The binder covers a surface made mostly of β-strands, where acidic side chains lie among small polar residues and exposed backbone. That surface belongs to bacterial large ribosomal subunit protein bL21, and the binder is an antibody Fv.

Target sequence: MYAIIETGGKQLKVEEGQSIYVEKVDAADGENVTFDKVLVVGGDETKVGAPYVDGATVTASVDKQGRQQKITVFKYKPKKNYKRKQGHRQPYTKLTVDKINA

Starting design: VH: EVQLVQSGAEVKKPGESLKISCKGSGYTLTSNQTGWVRQMPGKGLEWMGYIHLSNSNARYSEKFKVQVTISADKSISTAYLQWSSLKASDTAMYYCARPGGGKSKTLPLHVWGQGTLVTVSS VL: DIVMTQTPLSLSVTPGQPASISCRSSQSLVDSKGYTFLHWYLQKPGQSPQLLIYEASKRASGVPDRFSGSGSGTDFTLKISRVEAEDVGVYYCMQDRRLPYTFGQGTKVEIK

Computed backbone of the complex, before any changes:
Amino acid sequence: MYAIIETGGKQLKVEEGQSIYVEKVDAADGENVTFDKVLVVGGDETKVGAPYVDGATVTASVDKQGRQQKITVFKYKPKKNYKRKQGHRQPYTKLTVDKINA
Amino acid sequence: EVQLVQSGAEVKKPGESLKISCKGSGYTLTSNQTGWVRQMPGKGLEWMGYIHLSNSNARYSEKFKVQVTISADKSISTAYLQWSSLKASDTAMYYCARPGGGKSKTLPLHVWGQGTLVTVSS
Amino acid sequence: DIVMTQTPLSLSVTPGQPASISCRSSQSLVDSKGYTFLHWYLQKPGQSPQLLIYEASKRASGVPDRFSGSGSGTDFTLKISRVEAEDVGVYYCMQDRRLPYTFGQGTKVEIK
């Protein structure tokens, strides 16, 4: 059984026991988090939401809060020969999917 | 009906290894979260950790993280609790338990095994 | 860790009388979506624990209606409207809002 959830403006396919990385969720390490924007519950019988499957949720626990690897962004300005270097690290939350409630 | 059947009582000496089991039955399984709970003689319940049988992903209470290993065999719907070197203080009843199915939005431990008594004495 | 504190730790009740058990948590057990992560279990003598009440107030299947749960935030109560002989055992509250999951110390209920 799987679900497709919406969080942080993105859709994710999830299964019980899976580790997933999502847009930062404001929760402590080990805290249980409930996702109620469930687009699809799939398995022996598939339920498709309009847009969300009524009453369906996914319960997950926070493994850690983190930031993605630093990326370097180069910008060039016309008529100047220089490079501007910017670091950016996107915050994320690592979760374990504990239960799909359909 | 979902059932959890645990392995039989064990009498052991300090320093011996032990692996006890918890087998699920009575349902179609693709993934199951199974937890372990300790009850020392005359004491309350202590949650030790849990495992997802689907991929053997385990989480531990920090208290038990170095004392036991939780493992699984998905092909036979079985979770295990294992000690590499038993101590007398490991004497306790050990339960496995899992969340109920259905529409609960939380993870109440609903299905419980019958318990495995582990006695460790000289 | 979320500390769960039960009071009283022991209760001696005349049959047919009410009983009330308090459970307090060191942190809120209600999340921002209103889900409640507090459950009650009964362990009868010589048996495995059994779920009585989940999500603070919902009775598990087969649990008599003389059992009721209430509360929110950090304060929760289990009530037995009329204690019967089969209700003897140790009652535990338990939280699953945050790992590690934790139980209260237990409340032993006996018949006078």

All structures and binding effects here are model predictions, and experiments might show something different. Binder residues carry H: or L: for the heavy or light chain, target residues have no prefix, and numbering runs sequentially along each chain. Each round is compared with the parent sequence, the best design up to that point.

What does H:P108A + H:H110D do, at two CDR-H3 positions that have no steady contact with the target?

Result: The pair is predicted to improve binding and enters the parent sequence. Neither new residue holds a contact either, but L:D31 gains a hydrogen bond to T34 while the H:G100 backbone loses one to K99. The effect may be indirect, through the shape of the loop, and cannot be assigned to either substitution alone.

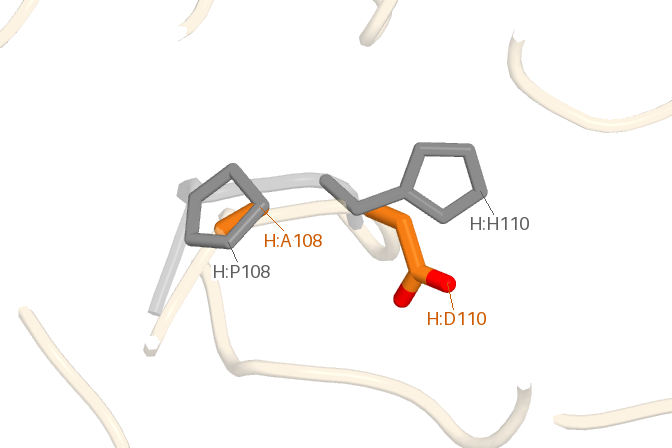
H:P108A + H:H110D, with old side chains gray and new ones orange; target residues, blue in the close-ups, are too distant to appear here. Throughout, dashed lines are the polar contacts of just the one model drawn; the text counts only contacts that most of the models share.

How does H:P99Q fare, replacing a CDR-H3 proline that rests against K99?

Result: Predicted binding is about the same, and the parent sequence stays. Glutamine makes no lasting contact and H:L107 leaves K99, but contacts gained by H:Q33, H:N55 and H:G100 may compensate.

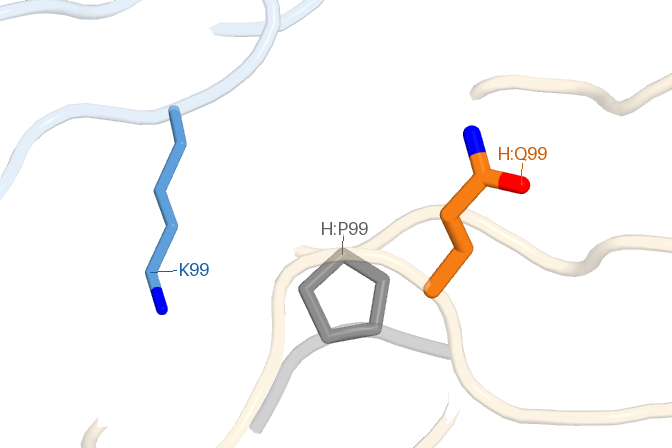
H:P99Q beside target K99.

In CDR-H1, H:Q33 hydrogen-bonds to the backbone of D98. What happens with the shorter amide of H:Q33N?

Result: The calculation shows no clear preference, so glutamine remains. Asparagine hardly reaches D98, suggesting that this hydrogen bond contributes little by itself.

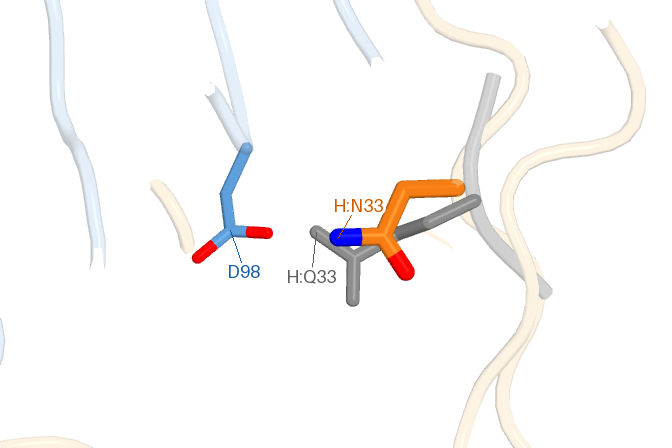
H:Q33N beside target D98.

Nearby, H:S31 only grazes E16. What comes of adding a methyl group with H:S31T?

Result: Predicted binding is essentially unchanged, and serine stays. Threonine also just brushes E16, probably leaving the extra methyl little to act on.

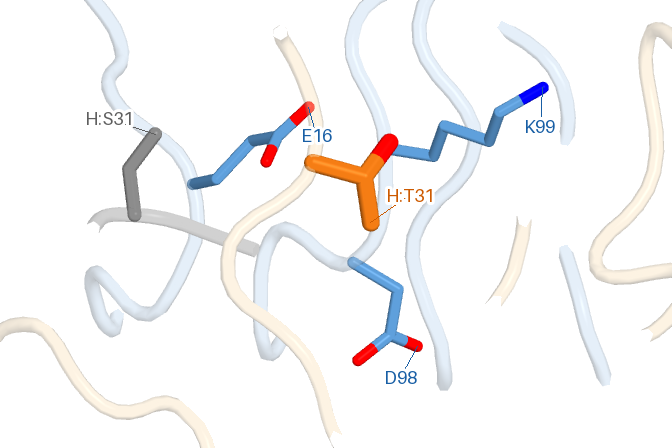
H:S31T near target E16, D98 and K99, with the old binder overlaid on the new pose.

H:L107 in CDR-H3 packs against T59, D98 and K99. What is the effect of H:L107F?

Result: This is a predicted loss and is not kept. Phenylalanine retains T59 and D98 but gives up K99. Its broad, rigid ring may fit among these residues less well than the branched leucine.

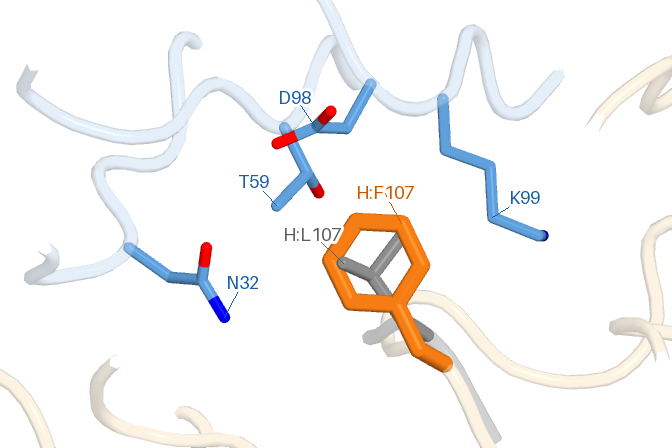
H:L107F among target N32, T59, D98 and K99.

L:R97 in CDR-L3 lies against E31, forms a salt bridge with it and hydrogen-bonds to the N32 backbone. How does L:R97Y compare?

Result: The variant is predicted to bind better and becomes the parent sequence. Tyrosine trades the salt bridge for a hydrogen bond to E31, keeping the packing and the backbone-to-backbone bond with N32, though not arginine's additional bond there. Exposed salt bridges often contribute little, and a less flexible ring may lie against E31 at lower cost.

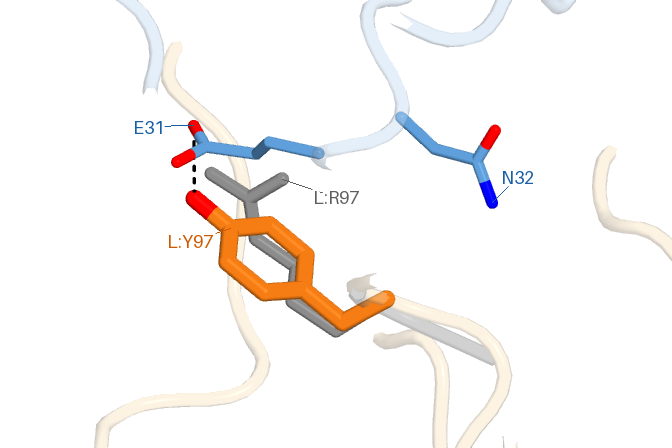
L:R97Y beside target E31 and N32.

Next door, L:R98 hydrogen-bonds to the D29 backbone and lies along G30 and E31. What does L:R98K change?

Result: The substitution is about neutral in the calculation and is left out. Lysine preserves the charge and packing, but the D29 bond disappears, as does one from L:Y101 to N32. Neither bond appears decisive.

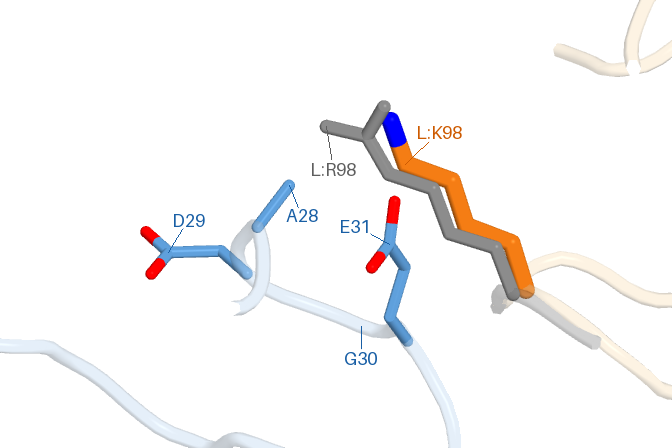
L:R98K along target A28, D29, G30 and E31.

What if H:L107D puts a charge in place of the leucine touching T59, D98 and K99?

Result: It is predicted to impair binding severely, so leucine stays. No reliable pose emerges from which to read new contacts. A plausible explanation is that aspartate removes nonpolar packing and brings a negative charge near D98.

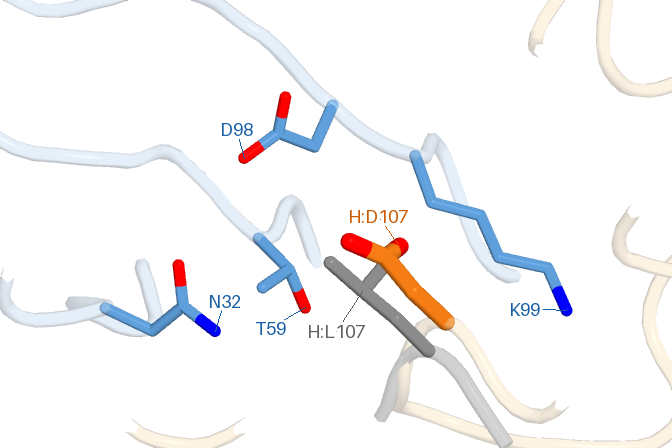
H:L107D with target N32, T59, D98 and K99.

H:N55 in CDR-H2 sits against G17 and hydrogen-bonds to its backbone. How does the nonpolar replacement H:N55L do?

Result: It is disfavored by the calculation and dropped. Leucine touches G17 and Q18, but its side chain cannot hydrogen-bond. Although H:N32 gains a bond to E16, H:Q33, H:L107 and L:K33 each lose a contact. The asparagine amide may help seat the wider interface.

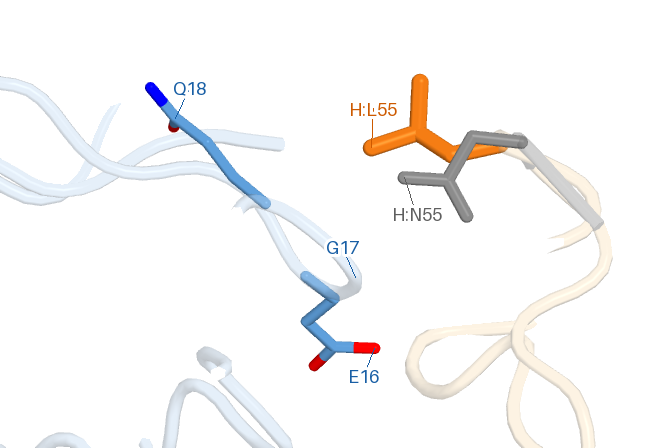
H:N55L beside target E16, G17 and Q18.

In the same loop, H:H52 packs against G17 and D98 and hydrogen-bonds to D98. What follows from H:H52Y?

Result: A large predicted loss follows, and histidine is retained. Tyrosine still bonds to D98 and touches E16, G17 and T96, but H:Q33 and H:Y50 lose their hold on D98. The larger ring probably disrupts the group of side chains around that aspartate.

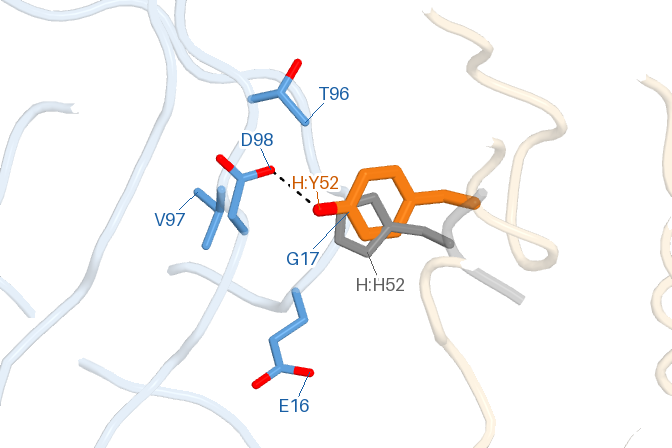
H:H52Y among target E16, G17, T96, V97 and D98.

What about H:L107V + L:Y97E, changing both the leucine on T59, D98 and K99 and the tyrosine bonded to E31 and N32?

Result: The variant is predicted to bind far worse and is set aside. It adopts a different pose, with H:V107 against K64 and K94, and L:E97 bonded to Q18 and the S19 backbone. Repulsion from E31 and the shorter reach of valine could both undermine the earlier pose, but their effects cannot be separated.

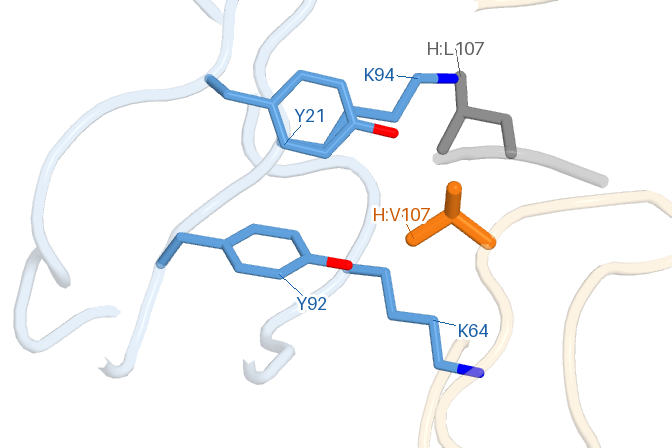
H:L107V near target Y21, K64, Y92 and K94, with the old binder overlaid on the new pose.

H:S54 in CDR-H2 hydrogen-bonds to the E16 backbone. What does H:S54M do?

Result: Predicted binding holds about level, and serine stays. Methionine finds no stable partner, and the bond from L:Y101 to N32 also goes. The serine's bond seems dispensable.

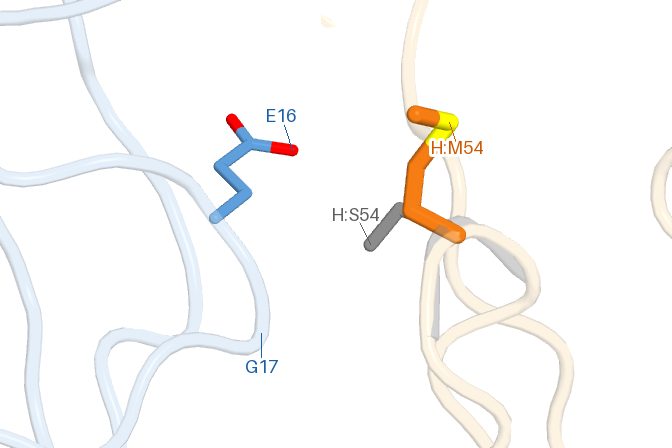
H:S54M near target E16 and G17.

H:S31 skims E16, while L:L99 in CDR-L3 rests on G30 and pairs with its backbone. How does H:S31R + L:L99M turn out?

Result: There is no clear predicted gain or loss, and neither substitution is kept. Arginine only brushes M1 and E16, methionine preserves both G30 contacts, and H:S54 loses its bond to E16. A backbone bond can survive a change of side chain, which may explain the tolerance at L:L99.

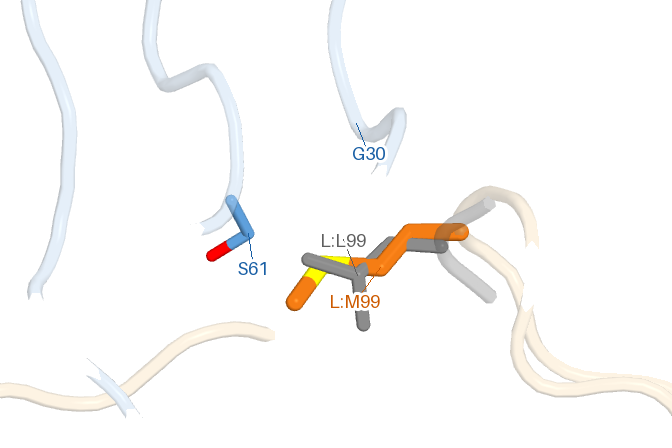
L:L99M with target G30 and S61.

H:T106 in CDR-H3 has only a glancing contact with K99. What happens when H:T106D makes it acidic?

Result: The substitution is predicted to destabilize the complex greatly and is discarded. Its backbone bonds to K99, with no salt bridge. H:T30, H:N32 and H:G100 gain contacts, while L:Y35 leaves T57. These changes do not explain so large a loss.

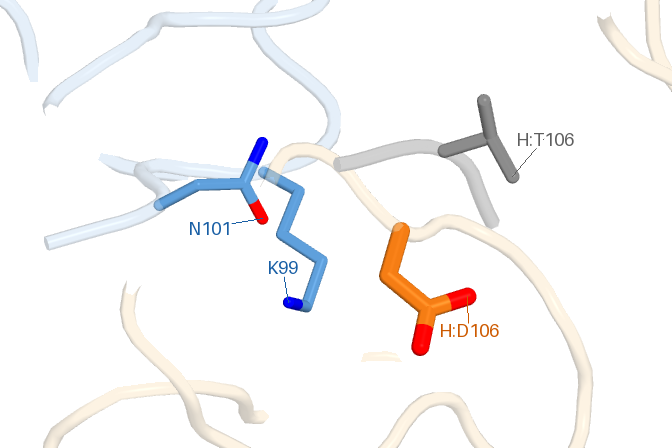
H:T106D beside target K99 and N101.

H:R59 in CDR-H2 hydrogen-bonds to S61 and T96 and forms a salt bridge with D63. What is the effect of H:R59G?

Result: Glycine is strongly disfavored by the calculation, so arginine remains. All these contacts vanish, and H:Q33 and H:Y50 also let go of D98. The long, charged side chain probably anchors CDR-H2 and helps position its neighbors.

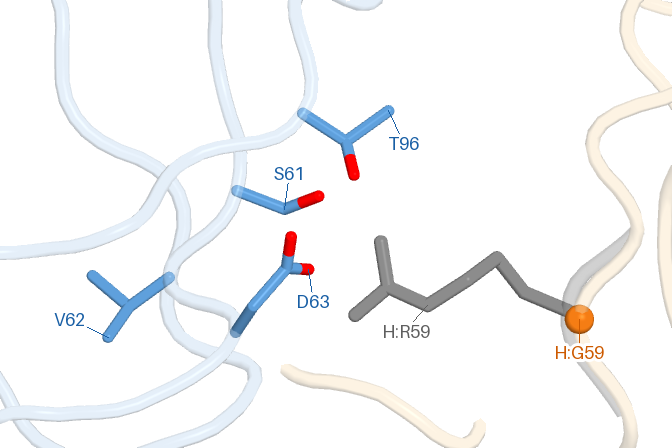
H:R59G facing target S61, V62, D63 and T96.

In CDR-H3, H:G100 scarcely meets K99. H:K105 bonds to the G55 backbone, lies against N101, and uses its own backbone to bond to T59 and N101. How does H:G100S + H:K105R fare?

Result: The pair is predicted to impair binding and is not carried forward. Serine stays marginal, while arginine keeps the G55 and T59 bonds and exchanges N101 for packing on T57. H:P99, H:L107 and L:Y101 each lose a contact, hinting at a loop shift that either substitution could cause.

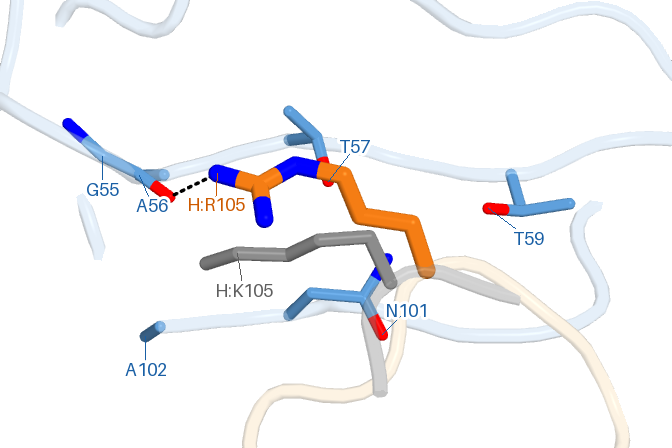
H:K105R among target G55, T57, T59 and N101.

What does H:N55Q + H:R59T do to CDR-H2, where the asparagine holds G17 and the arginine holds S61, D63 and T96?

Result: The predicted loss is large, and the parent sequence stands. The model cannot place this variant with confidence. Losing the arginine is a likely contributor, given H:R59G, but the longer amide of H:Q55 may also matter.

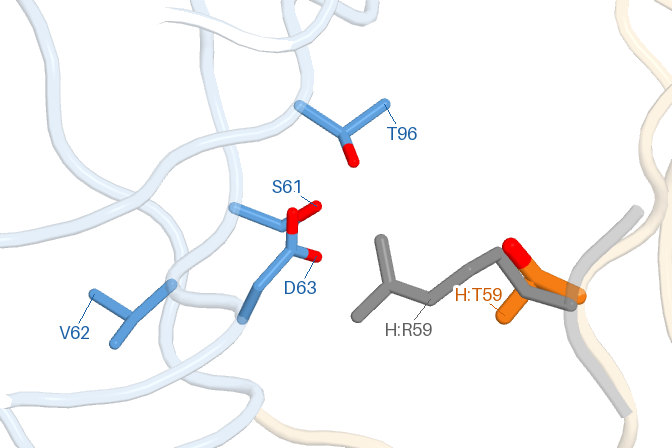
H:R59T near target S61, V62, D63 and T96, with the variant overlaid on the earlier design's pose.

What comes of H:K105P, replacing the CDR-H3 lysine that contacts G55, T59 and N101?

Result: Proline is predicted to stabilize the complex and joins the parent sequence. It keeps only the backbone bond to T59. H:K103 now packs against A102, while H:L107 leaves T59 and L:Y35 leaves T57. The contacts alone do not explain the gain; proline may restrict the loop to a shape suited to binding.

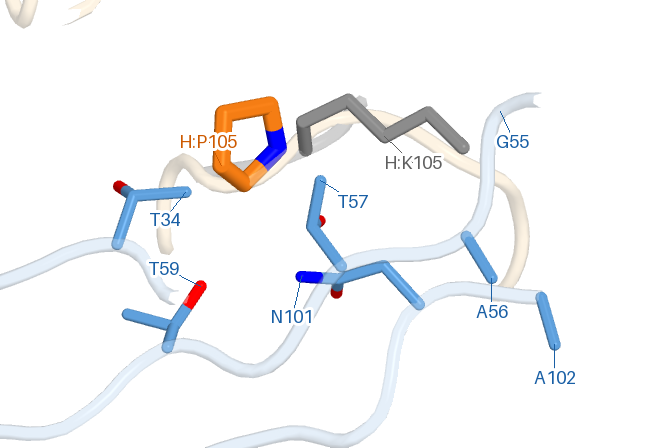
H:K105P with target G55, T57, T59, N101 and A102.

The best design overall carries H:K105P + H:P108A + H:H110D + L:R97Y. It is predicted to bind far better than the start, and its interface is modelled with confidence.

Final design: VH: EVQLVQSGAEVKKPGESLKISCKGSGYTLTSNQTGWVRQMPGKGLEWMGYIHLSNSNARYSEKFKVQVTISADKSISTAYLQWSSLKASDTAMYYCARPGGGKSPTLALDVWGQGTLVTVSS VL: DIVMTQTPLSLSVTPGQPASISCRSSQSLVDSKGYTFLHWYLQKPGQSPQLLIYEASKRASGVPDRFSGSGSGTDFTLKISRVEAEDVGVYYCMQDYRLPYTFGQGTKVEIK

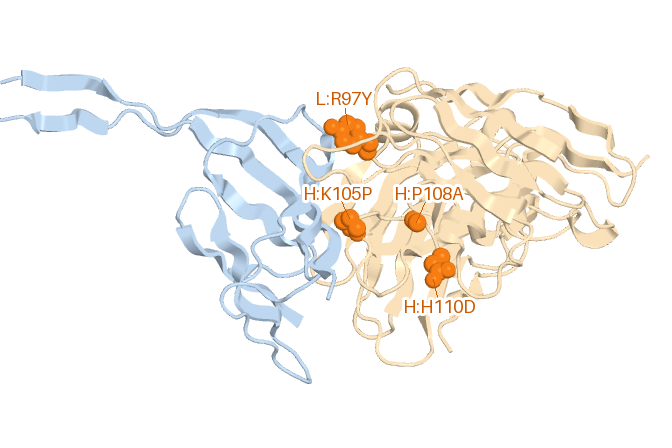
The whole final complex, with the target pale blue, the binder pale orange and the side chains that differ from the start as orange spheres.

What does this target want from a binder?

The predictions favor a polar CDR-H2: arginine at H:59 to reach S61, D63 and T96, a compact histidine at H:52 to share D98 with H:Y50, and asparagine at H:55 to bond to the G17 backbone. In CDR-H3 they favor a medium-sized aliphatic leucine at H:107 against D98 and K99, proline at H:105, and H:A108 together with H:D110. In CDR-L3, tyrosine is preferred at L:97 against E31, amid backbone pairing with G30 and N32.

The substitutions tried at H:31, H:33, H:54, H:99, L:98 and L:99 make little predicted difference. The calculation argues against removing the H:R59 side chain, placing larger rings at H:52 or H:107, putting leucine at H:55, or introducing aspartate at H:106 or H:107.